The starting design was an antibody Fv modelled against the ribonuclease VapC from an Actinomycetes bacterium, with its loops spread across several helices and the turns next to them.

Target sequence: MKGLVLDASLALEWFSDAASPASLAKRALLDEHVVLVPHLWRFEVMNAVTVWLRRGAVTQAHASWLLTELLSLPFAVVEEGDPEAILGLAHEHRLTACDAAYLHVAMMSGEPLATLDRALHKAAIAVGVTCL

Starting design: VH: EVQLQQSGPELVKPGASVKMSCKASGYNFAFRFMHWVKQKPGQGLEWIGFILPFRGRTKYNEKFKGKATLTSDKSSSTAYMELSSLTSKDSAVYYCARSLDVSDILAYWGQGTTLTVSS VL: DVLMTQTPLSLPVSLGDQASISCRSSQSLLDNYGYNFLEWYLQKPGQSPKLLIYKASNRASGVPDRFSGSGSGTDFTLKISRVEAEDLGVYYCFQTYYFPLTFGGGTKLEIK

Computed backbone of the complex, before any changes:
Amino acid sequence: MKGLVLDASLALEWFSDAASPASLAKRALLDEHVVLVPHLWRFEVMNAVTVWLRRGAVTQAHASWLLTELLSLPFAVVEEGDPEAILGLAHEHRLTACDAAYLHVAMMSGEPLATLDRALHKAAIAVGVTCL
Amino acid sequence: EVQLQQSGPELVKPGASVKMSCKASGYNFAFRFMHWVKQKPGQGLEWIGFILPFRGRTKYNEKFKGKATLTSDKSSSTAYMELSSLTSKDSAVYYCARSLDVSDILAYWGQGTTLTVSS
Amino acid sequence: DVLMTQTPLSLPVSLGDQASISCRSSQSLLDNYGYNFLEWYLQKPGQSPKLLIYKASNRASGVPDRFSGSGSGTDFTLKISRVEAEDLGVYYCFQTYYFPLTFGGGTKLEIK
Repeated sequence: MKGLVLDASLALEWFSDAASPASLAKRALLDEHVVLVPHLWRFEVMNAVTVWLRRGAVTQAHASWLLTELLSLPFAVVEEGDPEAILGLAHEHRLTACDAAYLHVAMMSGEPLATLDRALHKAAIAVGVTCL
Repeated sequence: EVQLQQSGPELVKPGASVKMSCKASGYNFAFRFMHWVKQKPGQGLEWIGFILPFRGRTKYNEKFKGKATLTSDKSSSTAYMELSSLTSKDSAVYYCARSLDVSDILAYWGQGTTLTVSS
Repeated sequence: DVLMTQTPLSLPVSLGDQASISCRSSQSLLDNYGYNFLEWYLQKPGQSPKLLIYKASNRASGVPDRFSGSGSGTDFTLKISRVEAEDLGVYYCFQTYYFPLTFGGGTKLEIK
């Protein structure tokens, strides 16, 4: 089964009624790939749930349930790699360090990257990573 | 145009089981909570529980644990509720309802499935 | 379980009257961010429930502005400024702050 590096923002968008058709179409990738994510994936999930709480989208009880569900997804958590390499990617392609970490995981694993972030998509093309 | 189409009325004998369905369209079925609600004749509404179809994780009202089993099939965008060991107390209309985003705001409701358990 | 108490149980009105329905919870529904997790639903005869109000005071899409929700903590009110025939049915409050989620017993709005 082929691997796929999954951008957290794409996955979290699936929970929104405002999710784009492009975002929804990419959901099927989960059925055909082993998903790879950096360690920061867990913190991005925790942050998303925190934002939902702060905006009144969920209660604390429902948030705890969601957090458990999201953190138990069958994703392979992988090492981000050399911090200097990630810094270089972030600087060269005007990415956040978090986005550069996803890109770097895709580069090291040789796997495609799934994202709707335009800057991350452009950076992936520039370094020869396939975007799905 | 979110739509929830529930299965037709059921007439069953005490002690049996029944499985009713809620077919969803017009949204991302896997990533929305599907709730189930009971309404007995002349009585109000009772929340049974919800399912998030992506992995089939559920949360039940304790009152319905052992009575109701919530499942889903992502390929057909259909949620199911099975009621076991039926008694006359289970005679009711059962609704499926979809939440808005990640919330428990029940923005969309099915038309209801009437269950009659006759002795 | 959070007990939701609605009053009155039955509310006879003439068309054009103002109507007011009360919902009281046994526990506060107000969170640390100032949101009240209280919803109002209308069930017209022969129909499924429909969302009217969420977070105590926000009208759902398509709900006329003659409906308004108010209150905080444990005491909530739904008001209808001018009752129309299409408003008749049973009104339910619904709390989503604590599991299990619980409905009020309902208030039937009917013609005198």

Numbering runs sequentially along each chain, not by an antibody scheme. Antibody residues are marked heavy or light, and all others belong to the target. Heavy CDR1 lay against the target's Trp14 to Asp17 stretch and Arg27, while heavy CDR2 followed the helix carrying Trp65 and Glu69. Heavy CDR3 reached target Asp17, Trp52 and His62, and the light chain covered the region from Leu53 to His62.

All structures and outcomes here were computed by prediction, not measured. Each variant was made from the best design so far, the baseline, and compared with it.

The first variant combined heavy p.Arg32Lys with heavy p.Val102Ser and ranked lower than the start. The lysine kept the salt bridge to target Asp17 but lost the arginine's hydrogen bonds to the backbone of Trp14, Phe15 and Ser16. The serine gave up the valine's nonpolar contacts with target Phe15, Trp52 and Val58, making a backbone hydrogen bond to His62 instead. Either loss could have mattered.

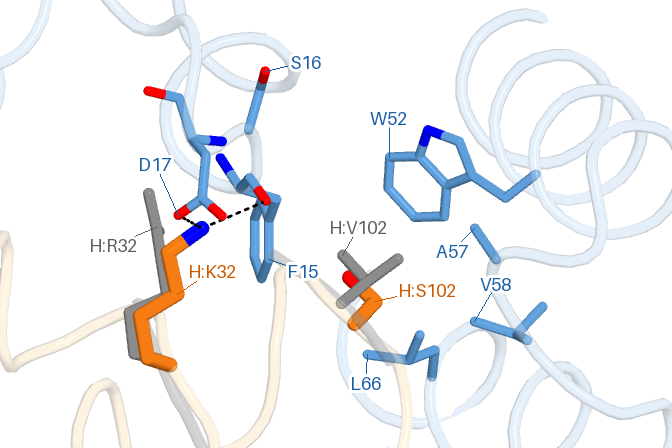
Heavy p.Arg32Lys and p.Val102Ser near target Phe15, Asp17, Trp52 and Val58, with old side chains gray, new ones orange and target residues blue. Here and below, any dashes link polar atoms that lie close in one sampled model; only those that persist from model to model count as bonds in the text.

Heavy p.Arg55Lys with light p.Phe99Trp came out about level, so the baseline stayed. The lysine still hydrogen-bonded to target Ser72 and touched Leu73, though the bond to the Glu69 backbone went. The tryptophan added target Trp65 to its existing contacts, Ala61 and His62, while heavy Lys59 lost touch with Trp65. These conservative substitutions seemed mostly to trade contacts.

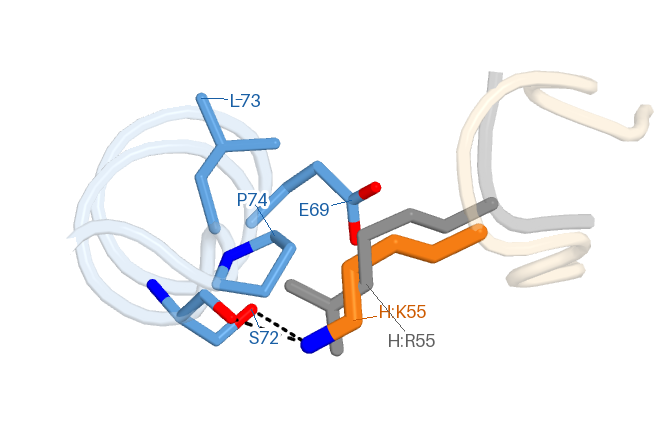
Heavy p.Arg55Lys beside target Glu69, Ser72 and Leu73.

Heavy p.Leu52Arg and heavy p.Thr58Asp were together expected to hurt. The arginine reached target Phe15 and formed a salt bridge with Glu69, but no longer lay against Trp65 as the leucine had. Heavy position 58 also lost its backbone hydrogen bond to that tryptophan. A new charge pair apparently did not make up for a looser hold on this large aromatic side chain.

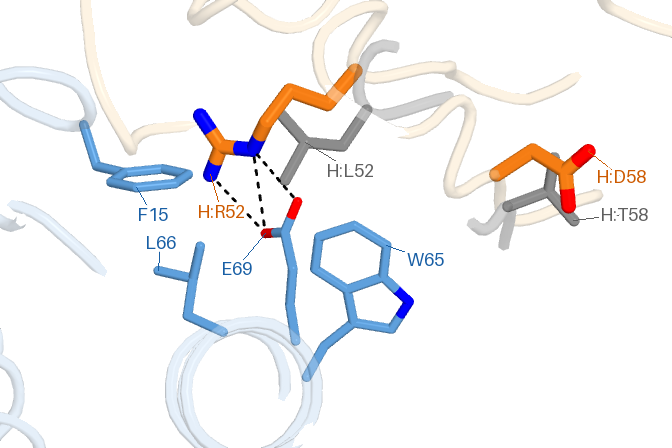
Heavy p.Leu52Arg and p.Thr58Asp with target Phe15, Trp65 and Glu69.

Heavy p.Arg55Ile plus heavy p.Asp104Leu ranked higher and became the baseline. The isoleucine kept only the contact with target Leu73, dropping the hydrogen bonds to Glu69 and Ser72. The leucine lay against target His62 without the aspartate's hydrogen bond, and heavy Leu52 and Phe54 both gained contact with target Phe15. Burying a carboxylate is costly, so a nonpolar side chain beside His62 may have been the better bargain, although the pair could not be separated.

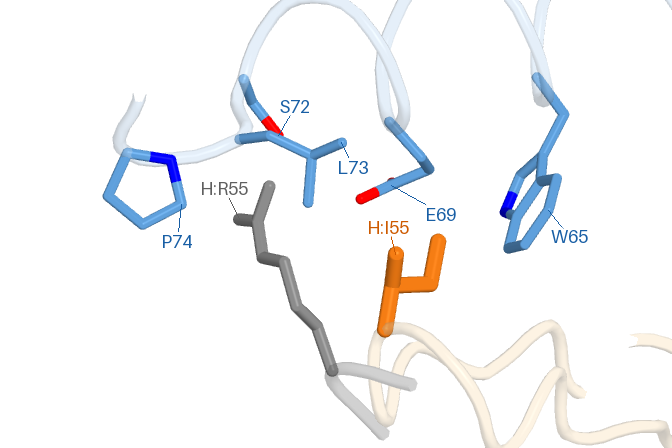
Heavy p.Arg55Ile near target Glu69, Ser72 and Leu73.

With heavy p.Leu52Val and heavy p.Leu104Trp, the design fell far behind in the prediction. The shorter valine still touched target Trp65 but no longer reached Phe15. The tryptophan met only target His62, just as the leucine had. Too little reach at one site or too much bulk at the other could be responsible, but the contacts hardly explained so large a drop.

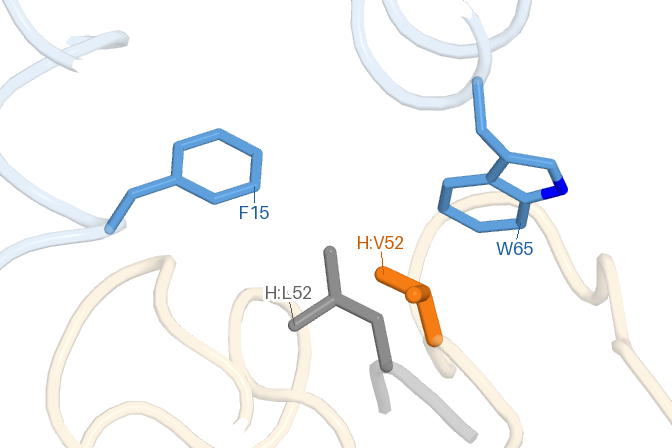
Heavy p.Leu52Val with target Phe15 and Trp65.

The variant carrying heavy p.Arg57Ala and light p.Lys55Tyr was less likely to bind, by the model. The alanine stayed against target Trp65 and Glu69 but could not supply the arginine's salt bridge to Glu69 or its hydrogen bond to Ser72. The tyrosine preserved the hydrogen bond to the backbone of target Gly56 and added some packing there, which made the missing arginine the likelier cause.

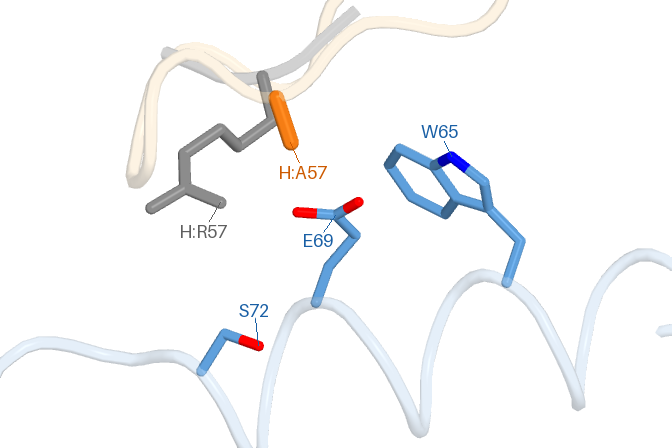
Heavy p.Arg57Ala beside target Trp65, Glu69 and Ser72.

Heavy p.Phe31His with heavy p.Ile55Tyr ranked lower. The histidine touched the same target residues as the phenylalanine, Trp14, Phe15 and Arg27, and the tyrosine extended from Leu73 to Pro74. Elsewhere, heavy Phe33 lost target Leu66. The contacts gave little explanation, though a smaller, more polar ring may suit that aromatic patch less well.

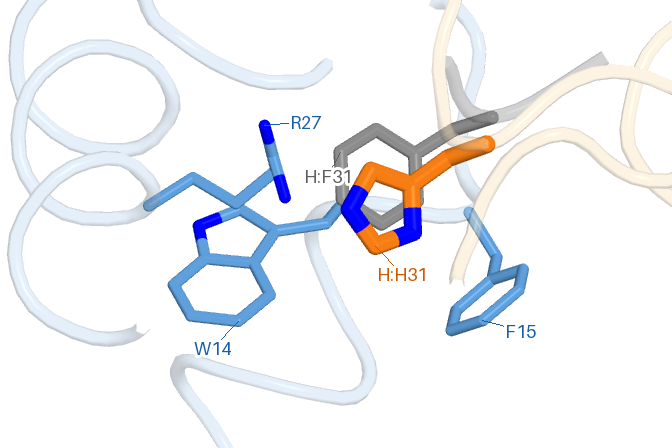
Heavy p.Phe31His with target Trp14, Phe15 and Arg27.

Pairing heavy p.Leu104Ile with light p.Tyr35Leu also came out behind. The isoleucine kept the contact with target His62. The tyrosine had hydrogen-bonded to the backbone of target Arg54 and Arg55 and rested against Arg55 and Gly56, whereas the leucine only grazed that turn. Exposed backbone at the end of a helix offers partners for a hydroxyl, and leucine has no way to use them.

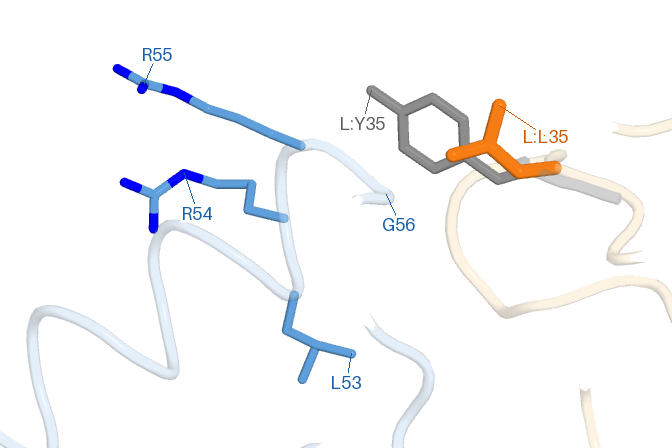
Light p.Tyr35Leu at target Arg54, Arg55 and Gly56.

Heavy p.Arg32Lys and heavy p.Ile55Arg together came out ahead, and both were carried forward. In the baseline, heavy Arg32 had bonded to the target backbone only at Phe15. The lysine reached the backbone of Trp14, Phe15 and Ser16 while keeping the Asp17 salt bridge. The restored heavy Arg55 formed a salt bridge with target Glu69 and a hydrogen bond to the Ser72 backbone.

The same lysine had missed those backbone bonds in the first variant, so its fit seemed to depend on its surroundings. The new baseline differed from the start only by heavy Lys32 and Leu104, which showed that the earlier isoleucine was not needed for a predicted gain.

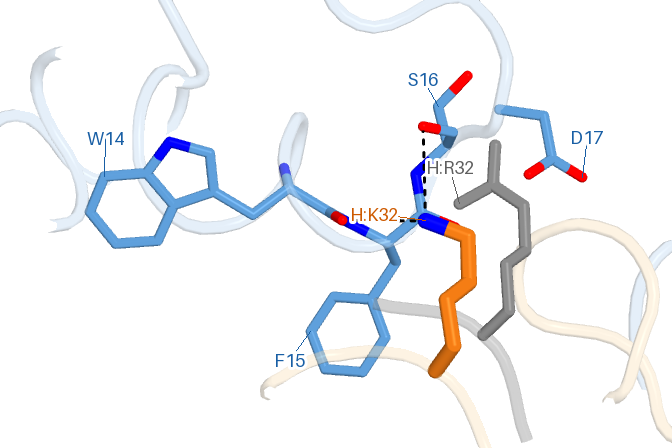
Heavy p.Arg32Lys with target Trp14, Phe15, Ser16 and Asp17.

Light p.Tyr33Lys with light p.Phe37Leu ranked much lower. The tyrosine had lain against target Leu53 and Arg54, which the lysine scarcely reached, and a positive charge is a poor neighbour for arginine. The leucine kept target Thr59 but lost Gly56 and Val58. Broad, flat rings probably covered this turn better than either aliphatic chain could.

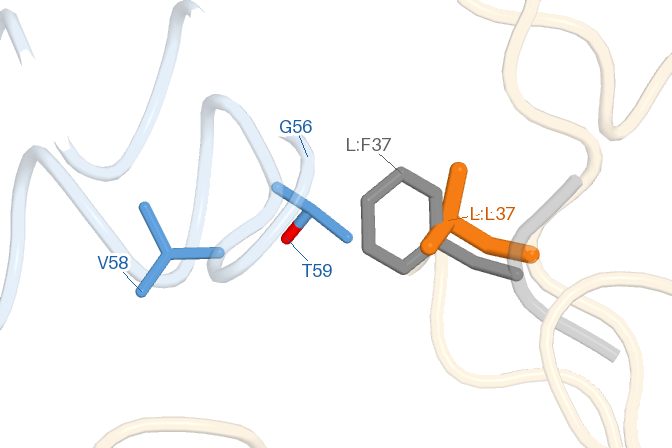
Light p.Phe37Leu near target Gly56, Val58 and Thr59.

Heavy p.Val102Ala and light p.Tyr35Glu were expected to hurt badly. The alanine retained target Phe15 and Trp52 but lost Val58 and Leu66, and its backbone hydrogen bond moved from Phe15 to His62. The glutamate touched only target Gly56, losing the bond to the Arg55 backbone and forming no salt bridge with the nearby arginines. An underfilled hydrophobic pocket and the missing tyrosine could both have contributed.

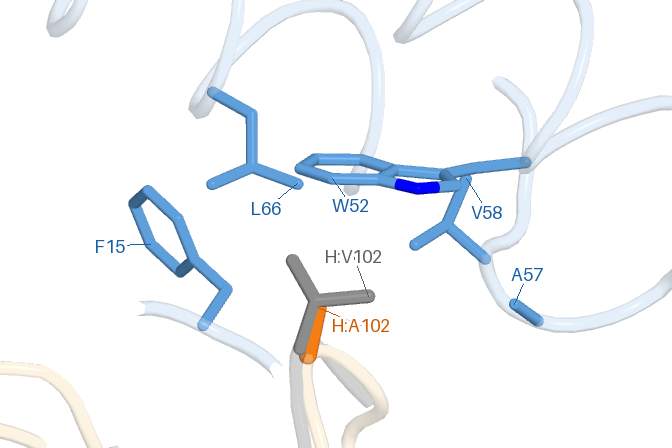
Heavy p.Val102Ala among target Phe15, Trp52, Val58 and Leu66.

The combination of heavy p.Leu52Met and heavy p.Arg55Val came out behind the baseline. The leucine had spanned target Phe15, Trp65 and Glu69, while the flexible methionine met only Phe15. The valine kept target Leu73 but lost the Glu69 salt bridge and the bond to the Ser72 backbone. Both substitutions thinned the contact with the same helix, a plausible reason for the decline.

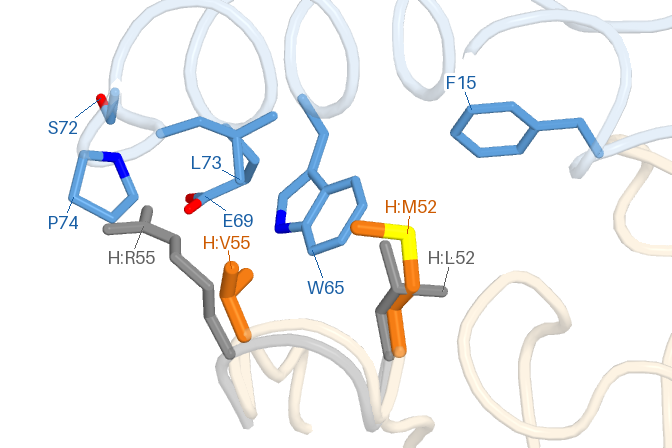
Heavy p.Arg55Val and p.Leu52Met with target Phe15, Trp65, Glu69 and Leu73.

Heavy p.Leu104Ile with light p.Phe37Ser was far less likely to bind, by the model. The isoleucine again preserved the contact with target His62. The serine lost target Gly56 and Val58 and only brushed Thr59. This pointed to the light-chain ring as the more important loss, although the isoleucine was never tested alone.

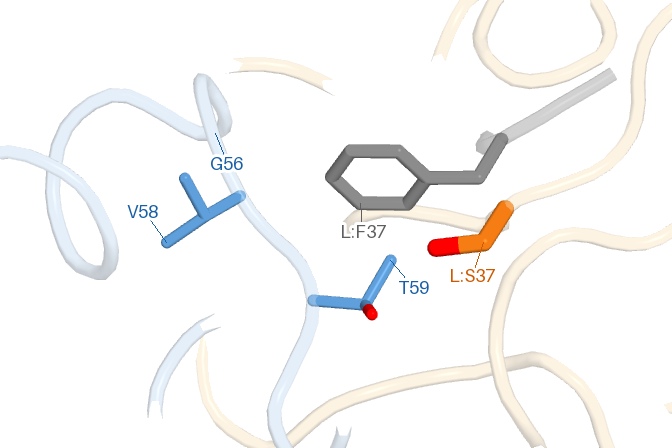
Light p.Phe37Ser near target Gly56, Val58 and Thr59.

Heavy p.Phe33Ser and heavy p.Arg57Pro gave a variant that ranked lower. The phenylalanine had sat against target His62, Trp65 and Leu66, and the serine made no lasting contact. The proline stayed near target Trp65 and Glu69 but had no charge to offer, and heavy Arg55 lost its salt bridge to Glu69 too. Both the nonpolar and the charged grip on this helix appeared to weaken.

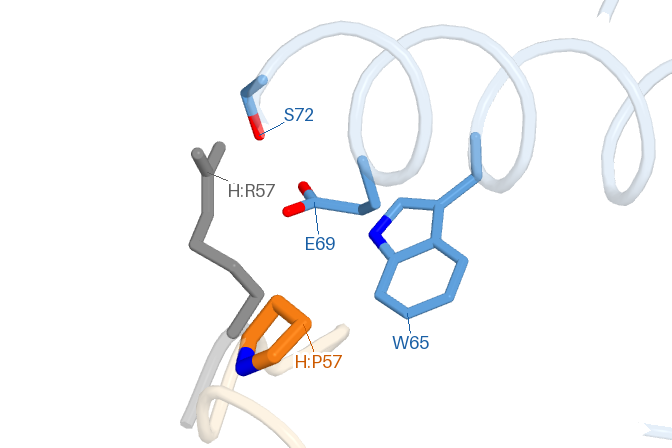
Heavy p.Arg57Pro beside target Trp65, Glu69 and Ser72.

A large drop in rank followed heavy p.Phe31Arg with light p.Tyr97Asn. The arginine gained hydrogen bonds to the backbone of target Glu13, Trp14 and Ser16, but lost the phenylalanine's contacts with Arg27 and Leu30. Neighbouring heavy Lys32 lost its own bonds to Trp14 and Ser16, suggesting competition for the same backbone groups. The asparagine kept only a faint contact with target Thr59, where the tyrosine had rested.

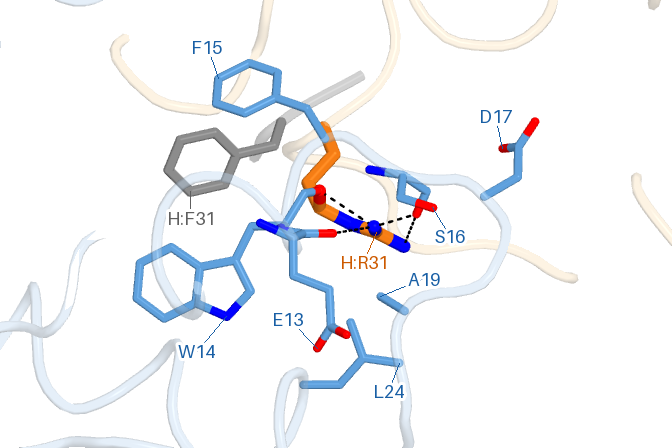
Heavy p.Phe31Arg with target Glu13, Trp14, Phe15 and Ser16.

Heavy p.Leu52His plus light p.Tyr33Val came out far behind. The histidine kept the leucine's contacts with target Phe15, Trp65 and Glu69, though heavy Arg55 lost its salt bridge to Glu69. The valine, much shorter than tyrosine, hardly met target Leu53 and Arg54. That echoed the earlier loss of light Tyr33, but a polar ring between the target's aromatics may also have been costly.

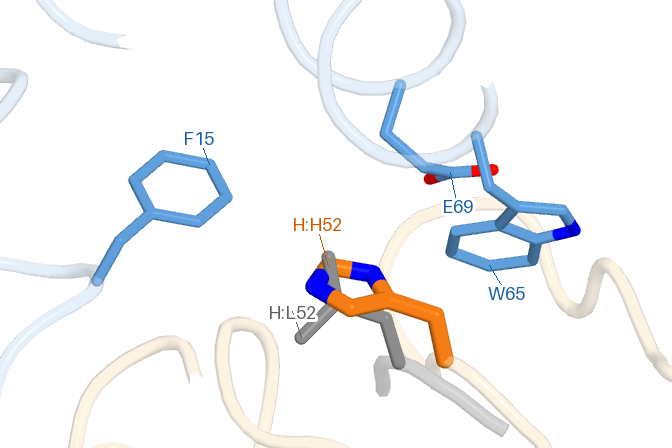
Heavy p.Leu52His with target Phe15, Trp65 and Glu69.

Heavy p.Asn28Asp with heavy p.Leu52Phe was expected to help and became the baseline. The aspartate stayed against target Leu24 and Arg27 and turned a hydrogen bond with Arg27 into a salt bridge. The phenylalanine touched target Phe15, Trp65 and Glu69, as the leucine had, perhaps filling the space more fully. A salt bridge also appeared between heavy framework Lys74 and target Asp31. Neither substitution could be credited alone.

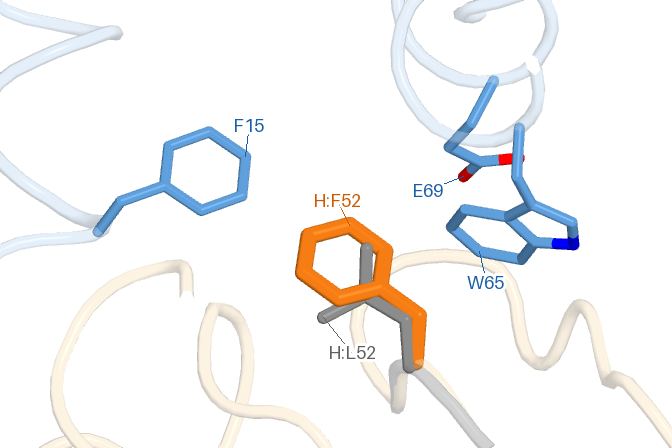
Heavy p.Leu52Phe with target Phe15, Trp65 and Glu69.

That variant was the best overall, ranking far above the start with a confidently predicted interface. It carried heavy p.Asn28Asp, p.Arg32Lys, p.Leu52Phe and p.Asp104Leu, and the light chain was unchanged.

Final design: VH: EVQLQQSGPELVKPGASVKMSCKASGYDFAFKFMHWVKQKPGQGLEWIGFIFPFRGRTKYNEKFKGKATLTSDKSSSTAYMELSSLTSKDSAVYYCARSLDVSLILAYWGQGTTLTVSS VL: DVLMTQTPLSLPVSLGDQASISCRSSQSLLDNYGYNFLEWYLQKPGQSPKLLIYKASNRASGVPDRFSGSGSGTDFTLKISRVEAEDLGVYYCFQTYYFPLTFGGGTKLEIK

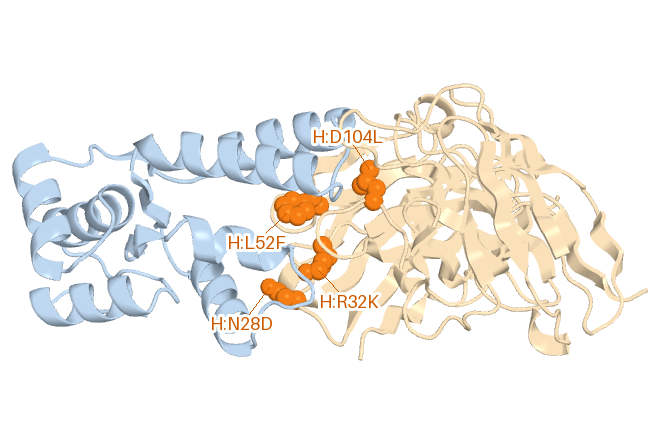
The final complex, with the target pale blue, the antibody pale orange and side chains that differ from the start as orange spheres.

Because substitutions came in pairs, preferences at single positions remain inferences. For this target, the predictions favored a hydrophobic centre over Trp14, Phe15, Trp52, His62 and Trp65, supplied by phenylalanines at heavy 31, 33 and 52, valine at heavy 102 and leucine at heavy 104. Around it they favored matched charges: heavy Asp28 facing target Arg27, heavy Lys32 at target Asp17 and the adjacent backbone, and arginines at heavy 55 and 57 facing target Glu69, with heavy 55 the more tolerant of change. Over the target's Leu53 to Thr59 turn, they favored keeping the rings of light Tyr33, Tyr35, Phe37 and Tyr97, since every variant that removed one ranked lower, usually by a lot. They disfavored shrinking heavy 102, enlarging heavy 104 to tryptophan, and putting polar or charged side chains at heavy 31 or 52, even when these made new hydrogen bonds or salt bridges.